# Mutating a minibinder against an archaeal DUF2958 protein

The target is a DUF2958 domain-containing protein from Archaea, possibly a single domain of it: MSRKFCDLSSKDLALLPALTFDHSCIGQEIIFMHLYNKKGMNWYLAEYGPISKRFFGFFENKTDGLTSGQCRYEEILAWAKKGPDWEPLIDESWRPVAAGEIPILVEYIKLMILQPDLT

The starting binder: MTRKEKEELAKKTIKDFKEFVKNLQVDELSEEYVDESDKFATTFNVIMLKIVKNGKKLNPELLKIIVEFAFKFKDFKKKFDKYLEEKEKQ

This is the structural model for those sequences.
Amino acid sequence: MSRKFCDLSSKDLALLPALTFDHSCIGQEIIFMHLYNKKGMNWYLAEYGPISKRFFGFFENKTDGLTSGQCRYEEILAWAKKGPDWEPLIDESWRPVAAGEIPILVEYIKLMILQPDLT
Amino acid sequence: MTRKEKEELAKKTIKDFKEFVKNLQVDELSEEYVDESDKFATTFNVIMLKIVKNGKKLNPELLKIIVEFAFKFKDFKKKFDKYLEEKEKQ
């Protein structure tokens, strides 16, 4: 039975390393936690700041596709307000794995690496 | 430092860090101080988990880790307090 995201303890969140600001090797980033909902949203979480209450990771939905960056804990929590099918659930079968080894993330990461900084 | 001195520092540091986090007004901090606080909190949480796994006993390795944390936190807290003092003058 999958726990809800809102039921995560501080001990569960302590398994994620602190936020960093240099992700030049993003494919080597370990995804420690996977969240999902019945609406096809997925959160692949790599880092967590216990003070700022922000994650770093990859985020997928059917409308916007795949993105990466930081997301606030409260932003994830708030999806439950849209209805029970939107509630973020913890993937209890998840084992830590590098982002570059997750098929859906591989193509996105390749595109990020191939696009030069134009600014 | 003696073992007894390390144990007293460890207990004081645990109490002091919990109080620091409790009183922290995150919305009023610069990103630099939020980021450093995140790093200390992550390290602290890992230390607390190790203490629990060790039956809430402070073996020599845990004492070394906590003492190292204590000195780094003390230095950070001095900078943090000065930052807050200077911010209040503005």

All structures and binding effects here are computed, and none was measured in the laboratory.

## Round 1

Q: The starting binder is our baseline, the best design so far. In its second helix, E31 grazes target F21, D35 meets F21 and salt-bridges to R54, and A41 rests against P50 and I51. D38 lies along the target's G49–I51 stretch, hydrogen-bonding to the I51 and S52 backbone and to S52 itself. What do E31Q, D35V, D38Q and A41G do?

A: Predicted binding is weaker, and no reliable placement emerges. Losing D38's carboxylate may matter, since it suits backbone NH groups, but the four mutations cannot be separated.

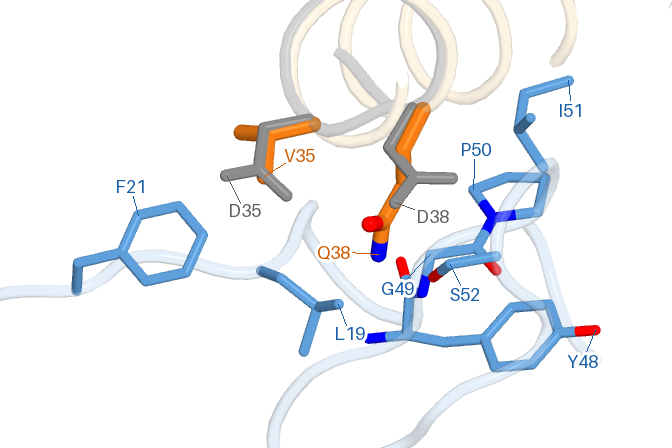
D38Q and D35V overlaid on the baseline pose near target F21 and G49–S52, with old side chains gray, new ones orange and target residues blue. Throughout, dashed lines are the polar contacts of just the one model drawn; a bond that most other predictions lack is treated as absent in the text.

## Round 2

Q: Binder V26, in a loop, contacts target I51, while T42 contacts P17 and A18. What if V26A and T42A accompany D38G and A41T?

A: Predicted binding is about unchanged, so the baseline stays. The binder docks differently, however: A26 meets target L19 and F21, G38 skims F21 and Q70, T41 skims F21, and A42 has no lasting partner. This says little about whether the original pose can spare D38.

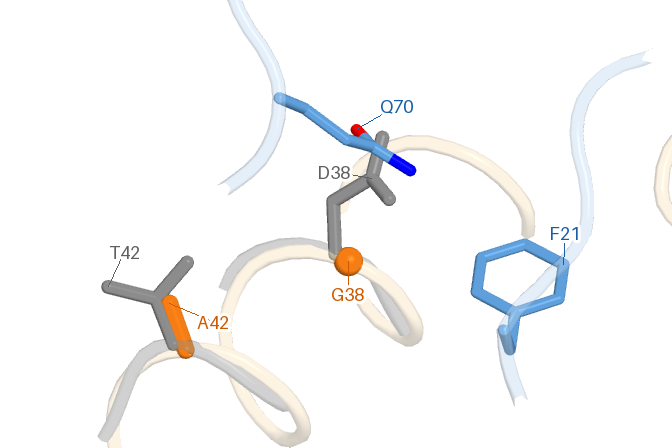
D38G and T42A near target F21 and Q70, with the old binder overlaid on the new pose.

## Round 3

Q: Binder D35 touches target F21 and pairs with R54. How does D35P fare alone?

A: It is predicted to weaken binding, leaving the pose uncertain. Proline removes the charge and cannot donate a helical backbone hydrogen bond, so it may distort helix 2.

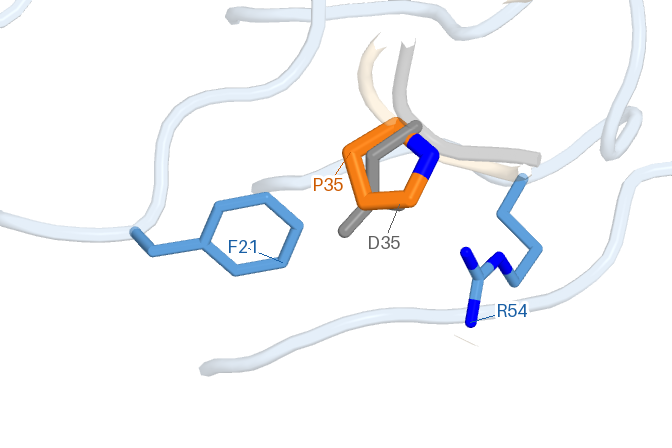
D35P overlaid on the baseline pose beside target F21 and R54.

## Round 4

Q: Binder loop residue L24 contacts target I51. On helix 2, V34 contacts S52, N45 brushes A14 and P50, and L49 meets K11. What follows from L24T, V34A, N45D and L49T?

A: The predicted effect is negative, with no dependable docking. Three of these mutations trim nonpolar side chains, which plausibly thins the packing.

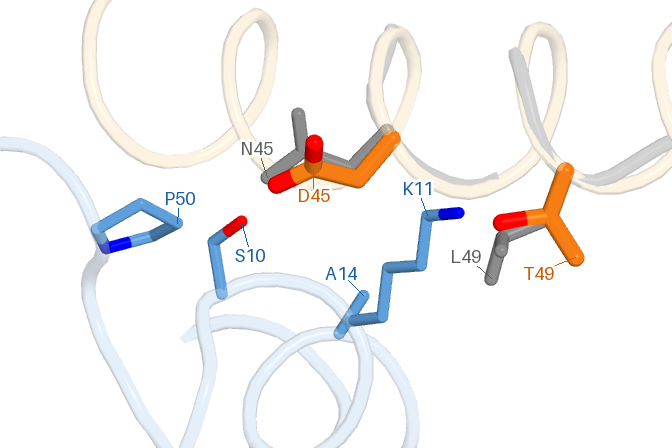
N45D and L49T overlaid on the baseline pose near target S10, K11, A14 and P50.

## Round 5

Q: Binder D38 hydrogen-bonds to the target's I51–S52 loop, and K39 lightly touches A18. What about D38Y with K39R?

A: This variant is expected to be a weaker binder, and its position is unresolved. K39R keeps its charge, so suspicion falls on tyrosine, a bulky substitute for a closely fitted aspartate.

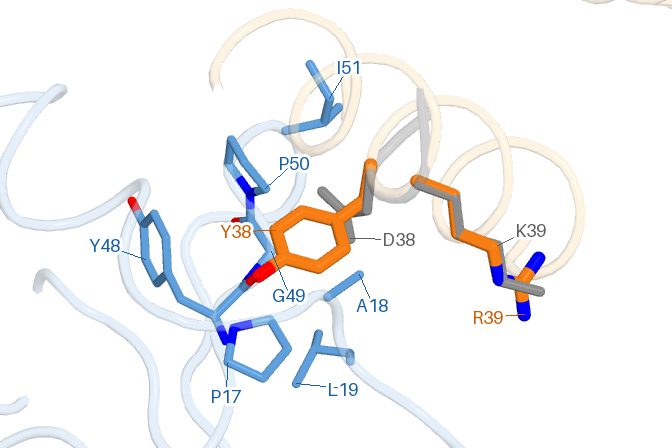
D38Y and K39R overlaid on the baseline pose near target P17–L19 and Y48–I51.

## Round 6

Q: Binder E31 just reaches target F21, and L49 lies against K11. What happens with E31N and L49F?

A: Predicted binding weakens, and no clear pose forms. A rigid ring may fit poorly beside K11, though E31N could also contribute.

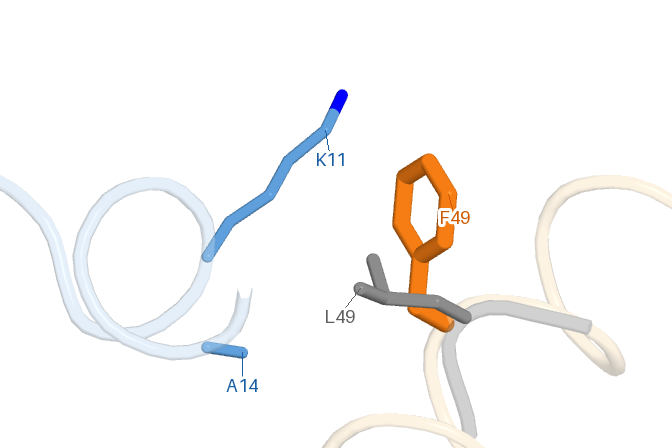
L49F beside target K11 and A14.

## Round 7

Q: Binder V26 contacts target I51, and A41 contacts both P50 and I51. How do V26M and A41L change things?

A: They are predicted to weaken binding, without a trustworthy pose. Both add bulk, perhaps more than the space around I51 allows.

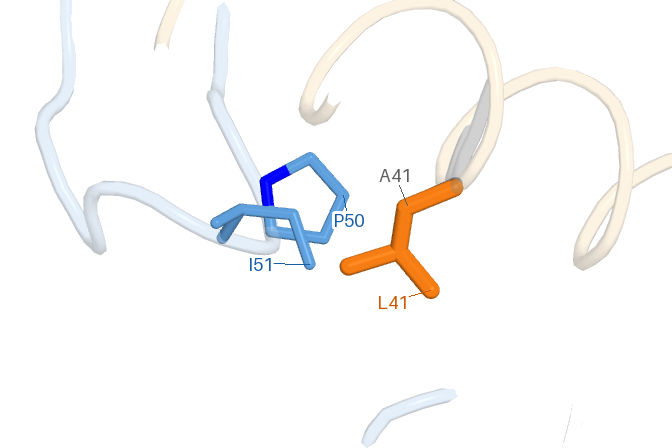
A41L overlaid on the baseline pose against target P50 and I51.

## Round 8

Q: Binder V21, on helix 1, and S37, on helix 2, both touch target I51. What is the effect of V21L and S37K?

A: The predicted effect is negative, and the docking is uncertain. Lysine may bring an unpaired charge against nonpolar I51, or leucine may crowd it.

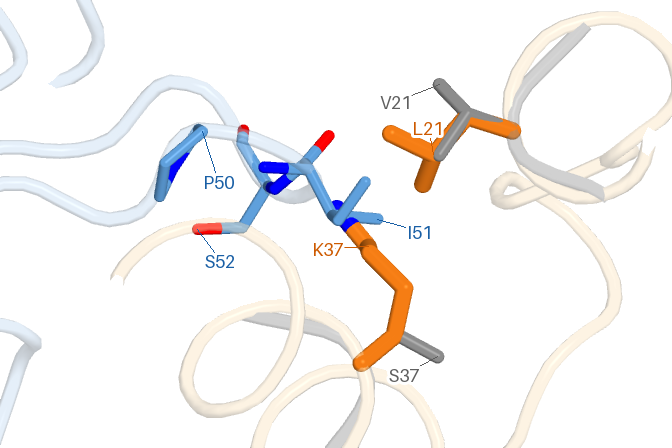
S37K and V21L overlaid on the baseline pose around target P50, I51 and S52.

## Round 9

Q: Binder L24 leans on target I51 from the loop. What does L24E do?

A: Predicted binding is weaker, with no settled placement. This single mutation suggests that the surroundings of I51 disfavor a charge here, since a carboxylate is costly to remove from water.

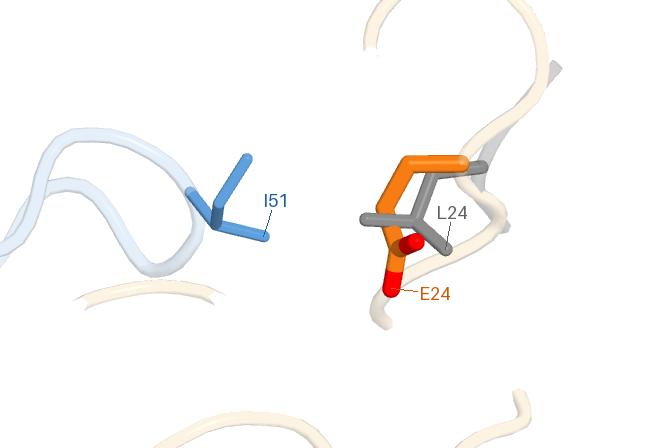
L24E beside target I51.

## Round 10

Q: Binder A41 presents a methyl group to target P50 and I51. How does A41R compare?

A: We get what is expected to be a weaker binder, again without a reliable pose. Together with the variants carrying glycine and leucine, this suggests a snug spot suited to alanine. Threonine kept pace only in a different pose.

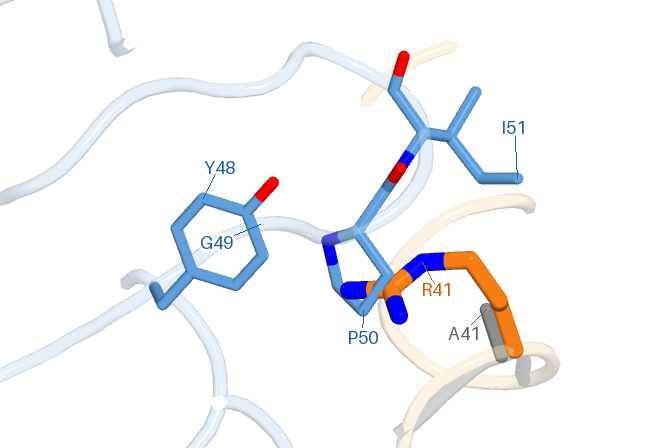
A41R overlaid on the baseline pose near target Y48–I51.

## Round 11

Q: Binder D35 contacts target F21 and salt-bridges to R54. What comes of D35Y?

A: Predicted binding is much stronger, and this becomes the baseline. Y35 spreads over target L19, T20 and F21 and hydrogen-bonds to Q70. Binder E31 takes over the R54 salt bridge, while T42 loosens from target A18. The ring probably covers surface that aspartate, valine and proline cannot.

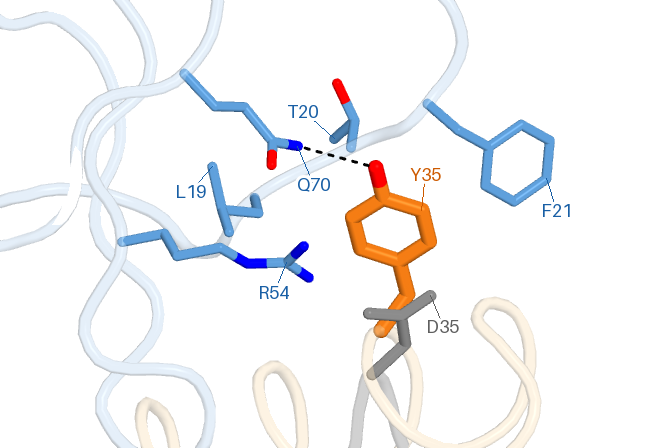
D35Y among target L19, T20, F21, R54 and Q70.

## Round 12

Q: Binder D38 still hydrogen-bonds to target I51 and S52, and K39 now rests on A18. With Y35 present, what do D38A and K39R do?

A: They are predicted to weaken binding greatly, and the pose becomes uncertain. Alanine is too small to clash, which points to lost hydrogen bonds, although K39R is never tested alone.

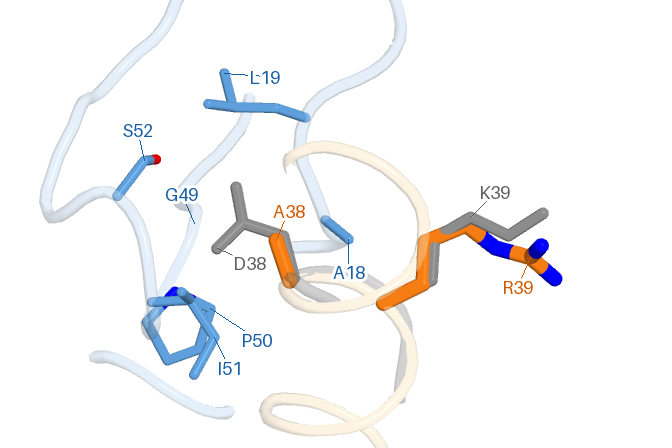
D38A and K39R overlaid on the baseline pose near target A18, L19 and G49–S52.

## Round 13

Q: Binder S37 contacts target I51, and V46, farther along helix 2, grazes A14. What about S37I and V46R?

A: The predicted effect is positive, and both are carried forward. I37 keeps the contact with target I51, though binder L24 loses its own. R46 hydrogen-bonds to the backbone of target A14 and L15. Isoleucine offers a nonpolar match, and arginine suits the carbonyls exposed at a helix end, so either or both could be responsible.

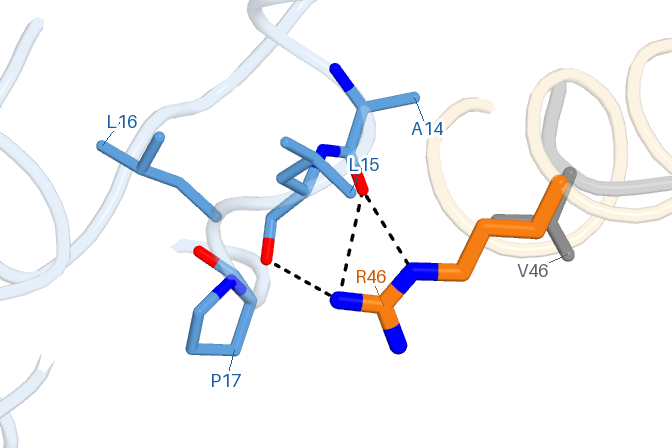
V46R beside target A14, L15, L16 and P17.

## Round 14

Q: Binder E32 skims target F21, I37 contacts I51, D38 bonds to I51 and S52, and R46 bonds to A14 and L15. What results from E32I, I37V, D38S and R46F?

A: Predicted binding is far weaker, with no credible docking. Phenylalanine cannot supply arginine's hydrogen bonds, and serine is shorter than aspartate and uncharged, so two polar anchors may be lost together.

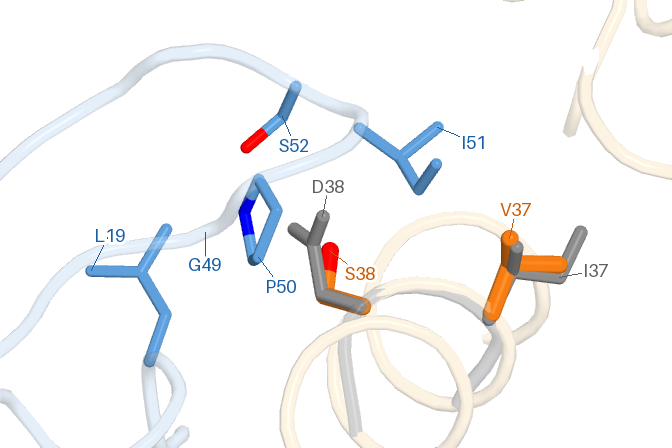
D38S and I37V overlaid on the baseline pose near target L19 and G49–S52.

## Round 15

Q: Binder E8, on helix 1, has no persistent contact with the target. What does E8K do?

A: Predicted binding hardly moves, and the mutation is not kept. K8 also finds no partner, so its reversed charge is probably too distant to matter.

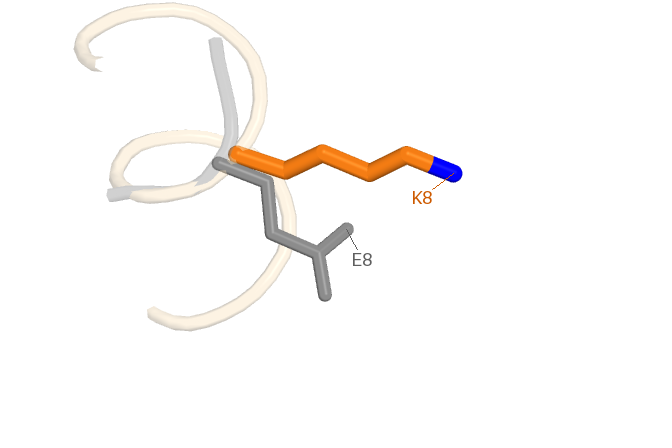
E8K, with no target residue near enough to draw.

## Round 16

Q: Binder E68, on helix 3, likewise makes no lasting target contact. What about E68D?

A: The predicted effect is neutral, so the baseline stands. D68 keeps the charge and stays off the interface. Binder K39 loosens from target A18, apparently at little cost.

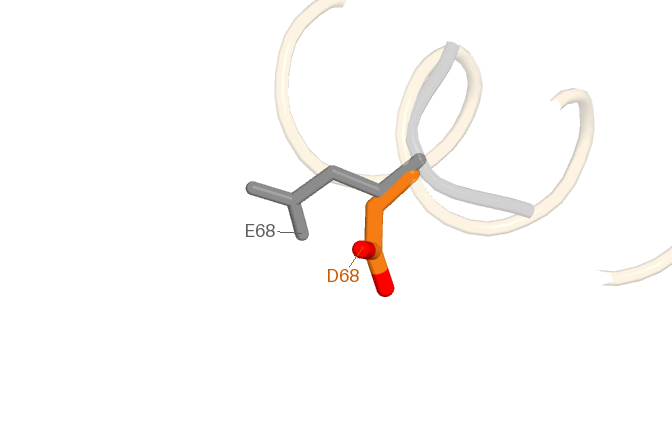
E68D, with no target residue close enough to show.

## Round 17

Q: Binder T42 lightly touches target L16, P17, A18, Y48 and P50. How does T42L fare?

A: It is expected to be a much weaker binder, and no firm pose is found. Those light contacts may mark the walls of a space too tight for leucine.

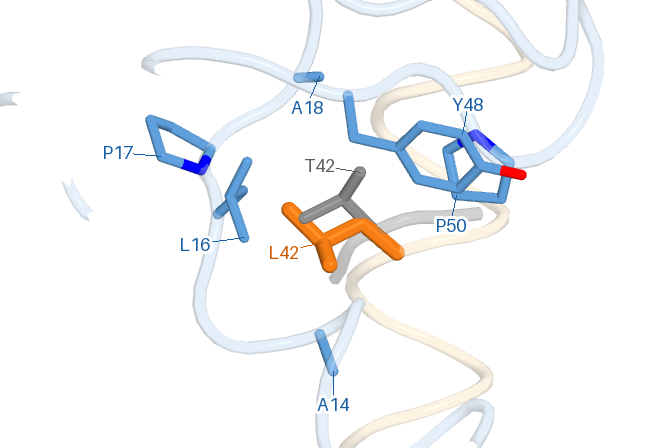
T42L among target A14, L16–A18, Y48 and P50.

## Round 18

Q: Binder E31 salt-bridges to target R54 and L49 contacts K11, while M48 and helix 3's K74 have no steady partners. What do E31D, M48D, L49V and K74M do?

A: Together they are predicted to strengthen binding, and all four enter the baseline. D48 lies against target K11 and forms a salt bridge with it, V49 keeps its K11 contact, and binder Y35 gains target S52. D31 gives up R54, and M74 stays clear of the target. The new charge pair is a plausible cause, but no variant isolates it.

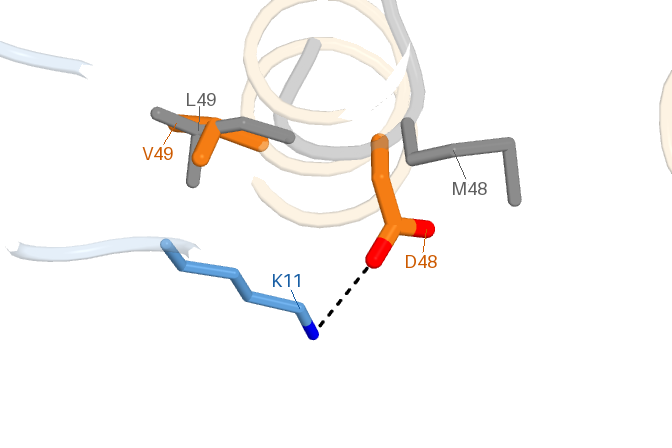
L49V and M48D beside target K11.

## Round 19

Q: Binder I37 contacts target I51, K39 brushes A18, R46 bonds to the A14 and L15 backbone, and D48 pairs with K11. What happens with I37T, K39Y, R46H and D48L?

A: The predicted effect is strongly negative, so the baseline stays. T37 still meets target I51 and Y39 brushes A18, but H46 only grazes A14, and L48 loses K11. Binder Y35 leaves target S52, while T42 regains A18. Losing the hydrogen bonds and the salt bridge together likely explains much of the drop.

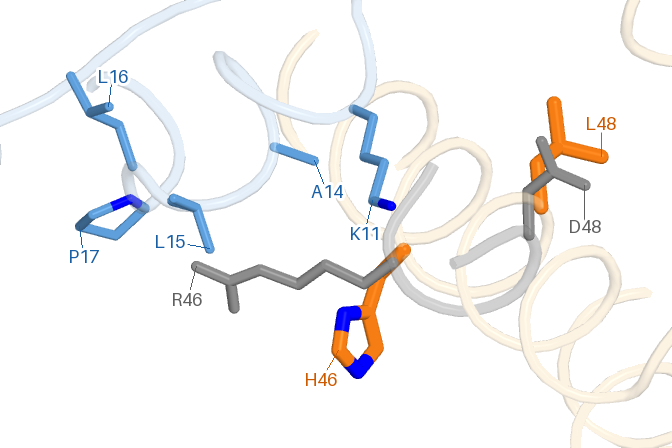
R46H and D48L near target K11 and A14–P17.

## What this target wants

The best design comes from round 18 and carries E31D, D35Y, S37I, V46R, M48D, L49V and K74M. Its interface is modelled with confidence, and its predicted binding is far stronger than the starting binder's.

Its sequence: MTRKEKEELAKKTIKDFKEFVKNLQVDELSDEYVYEIDKFATTFNRIDVKIVKNGKKLNPELLKIIVEFAFKFMDFKKKFDKYLEEKEKQ

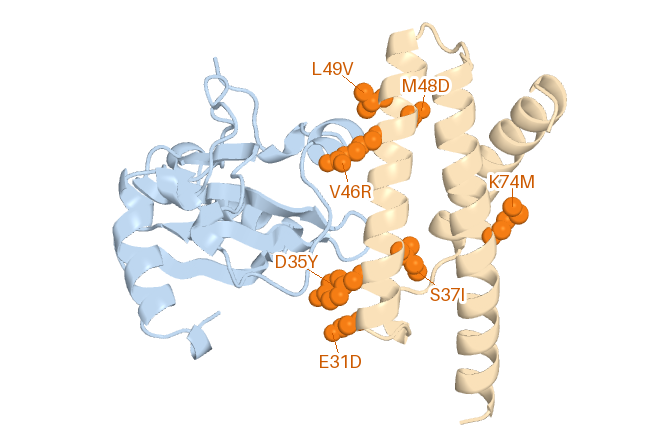
The final complex, with the target pale blue, the binder pale orange and the mutated side chains as orange spheres.

The predictions favor a nonpolar cradle for target I51, built from binder V21, L24, V26, I37 and a small A41, with V34 beside target S52. They also favor aspartate at binder 38 to hydrogen-bond to that target loop. Every variant replacing it either has weaker predicted binding or docks differently.

Tyrosine at binder 35, covering target L19, F21 and S52, gives the clearest single predicted gain. Farther along helix 2, the favored designs offer R46 to the target's A14 and L15 backbone, and acidic D48 with nonpolar V49 to target K11, though these gains arrive alongside other mutations.

The predictions argue against added charge in the cradle around target I51, bulky side chains at binder 41 and 42, and proline at 35. The mutations at binder 8 and 68, away from the interface, make little predicted difference.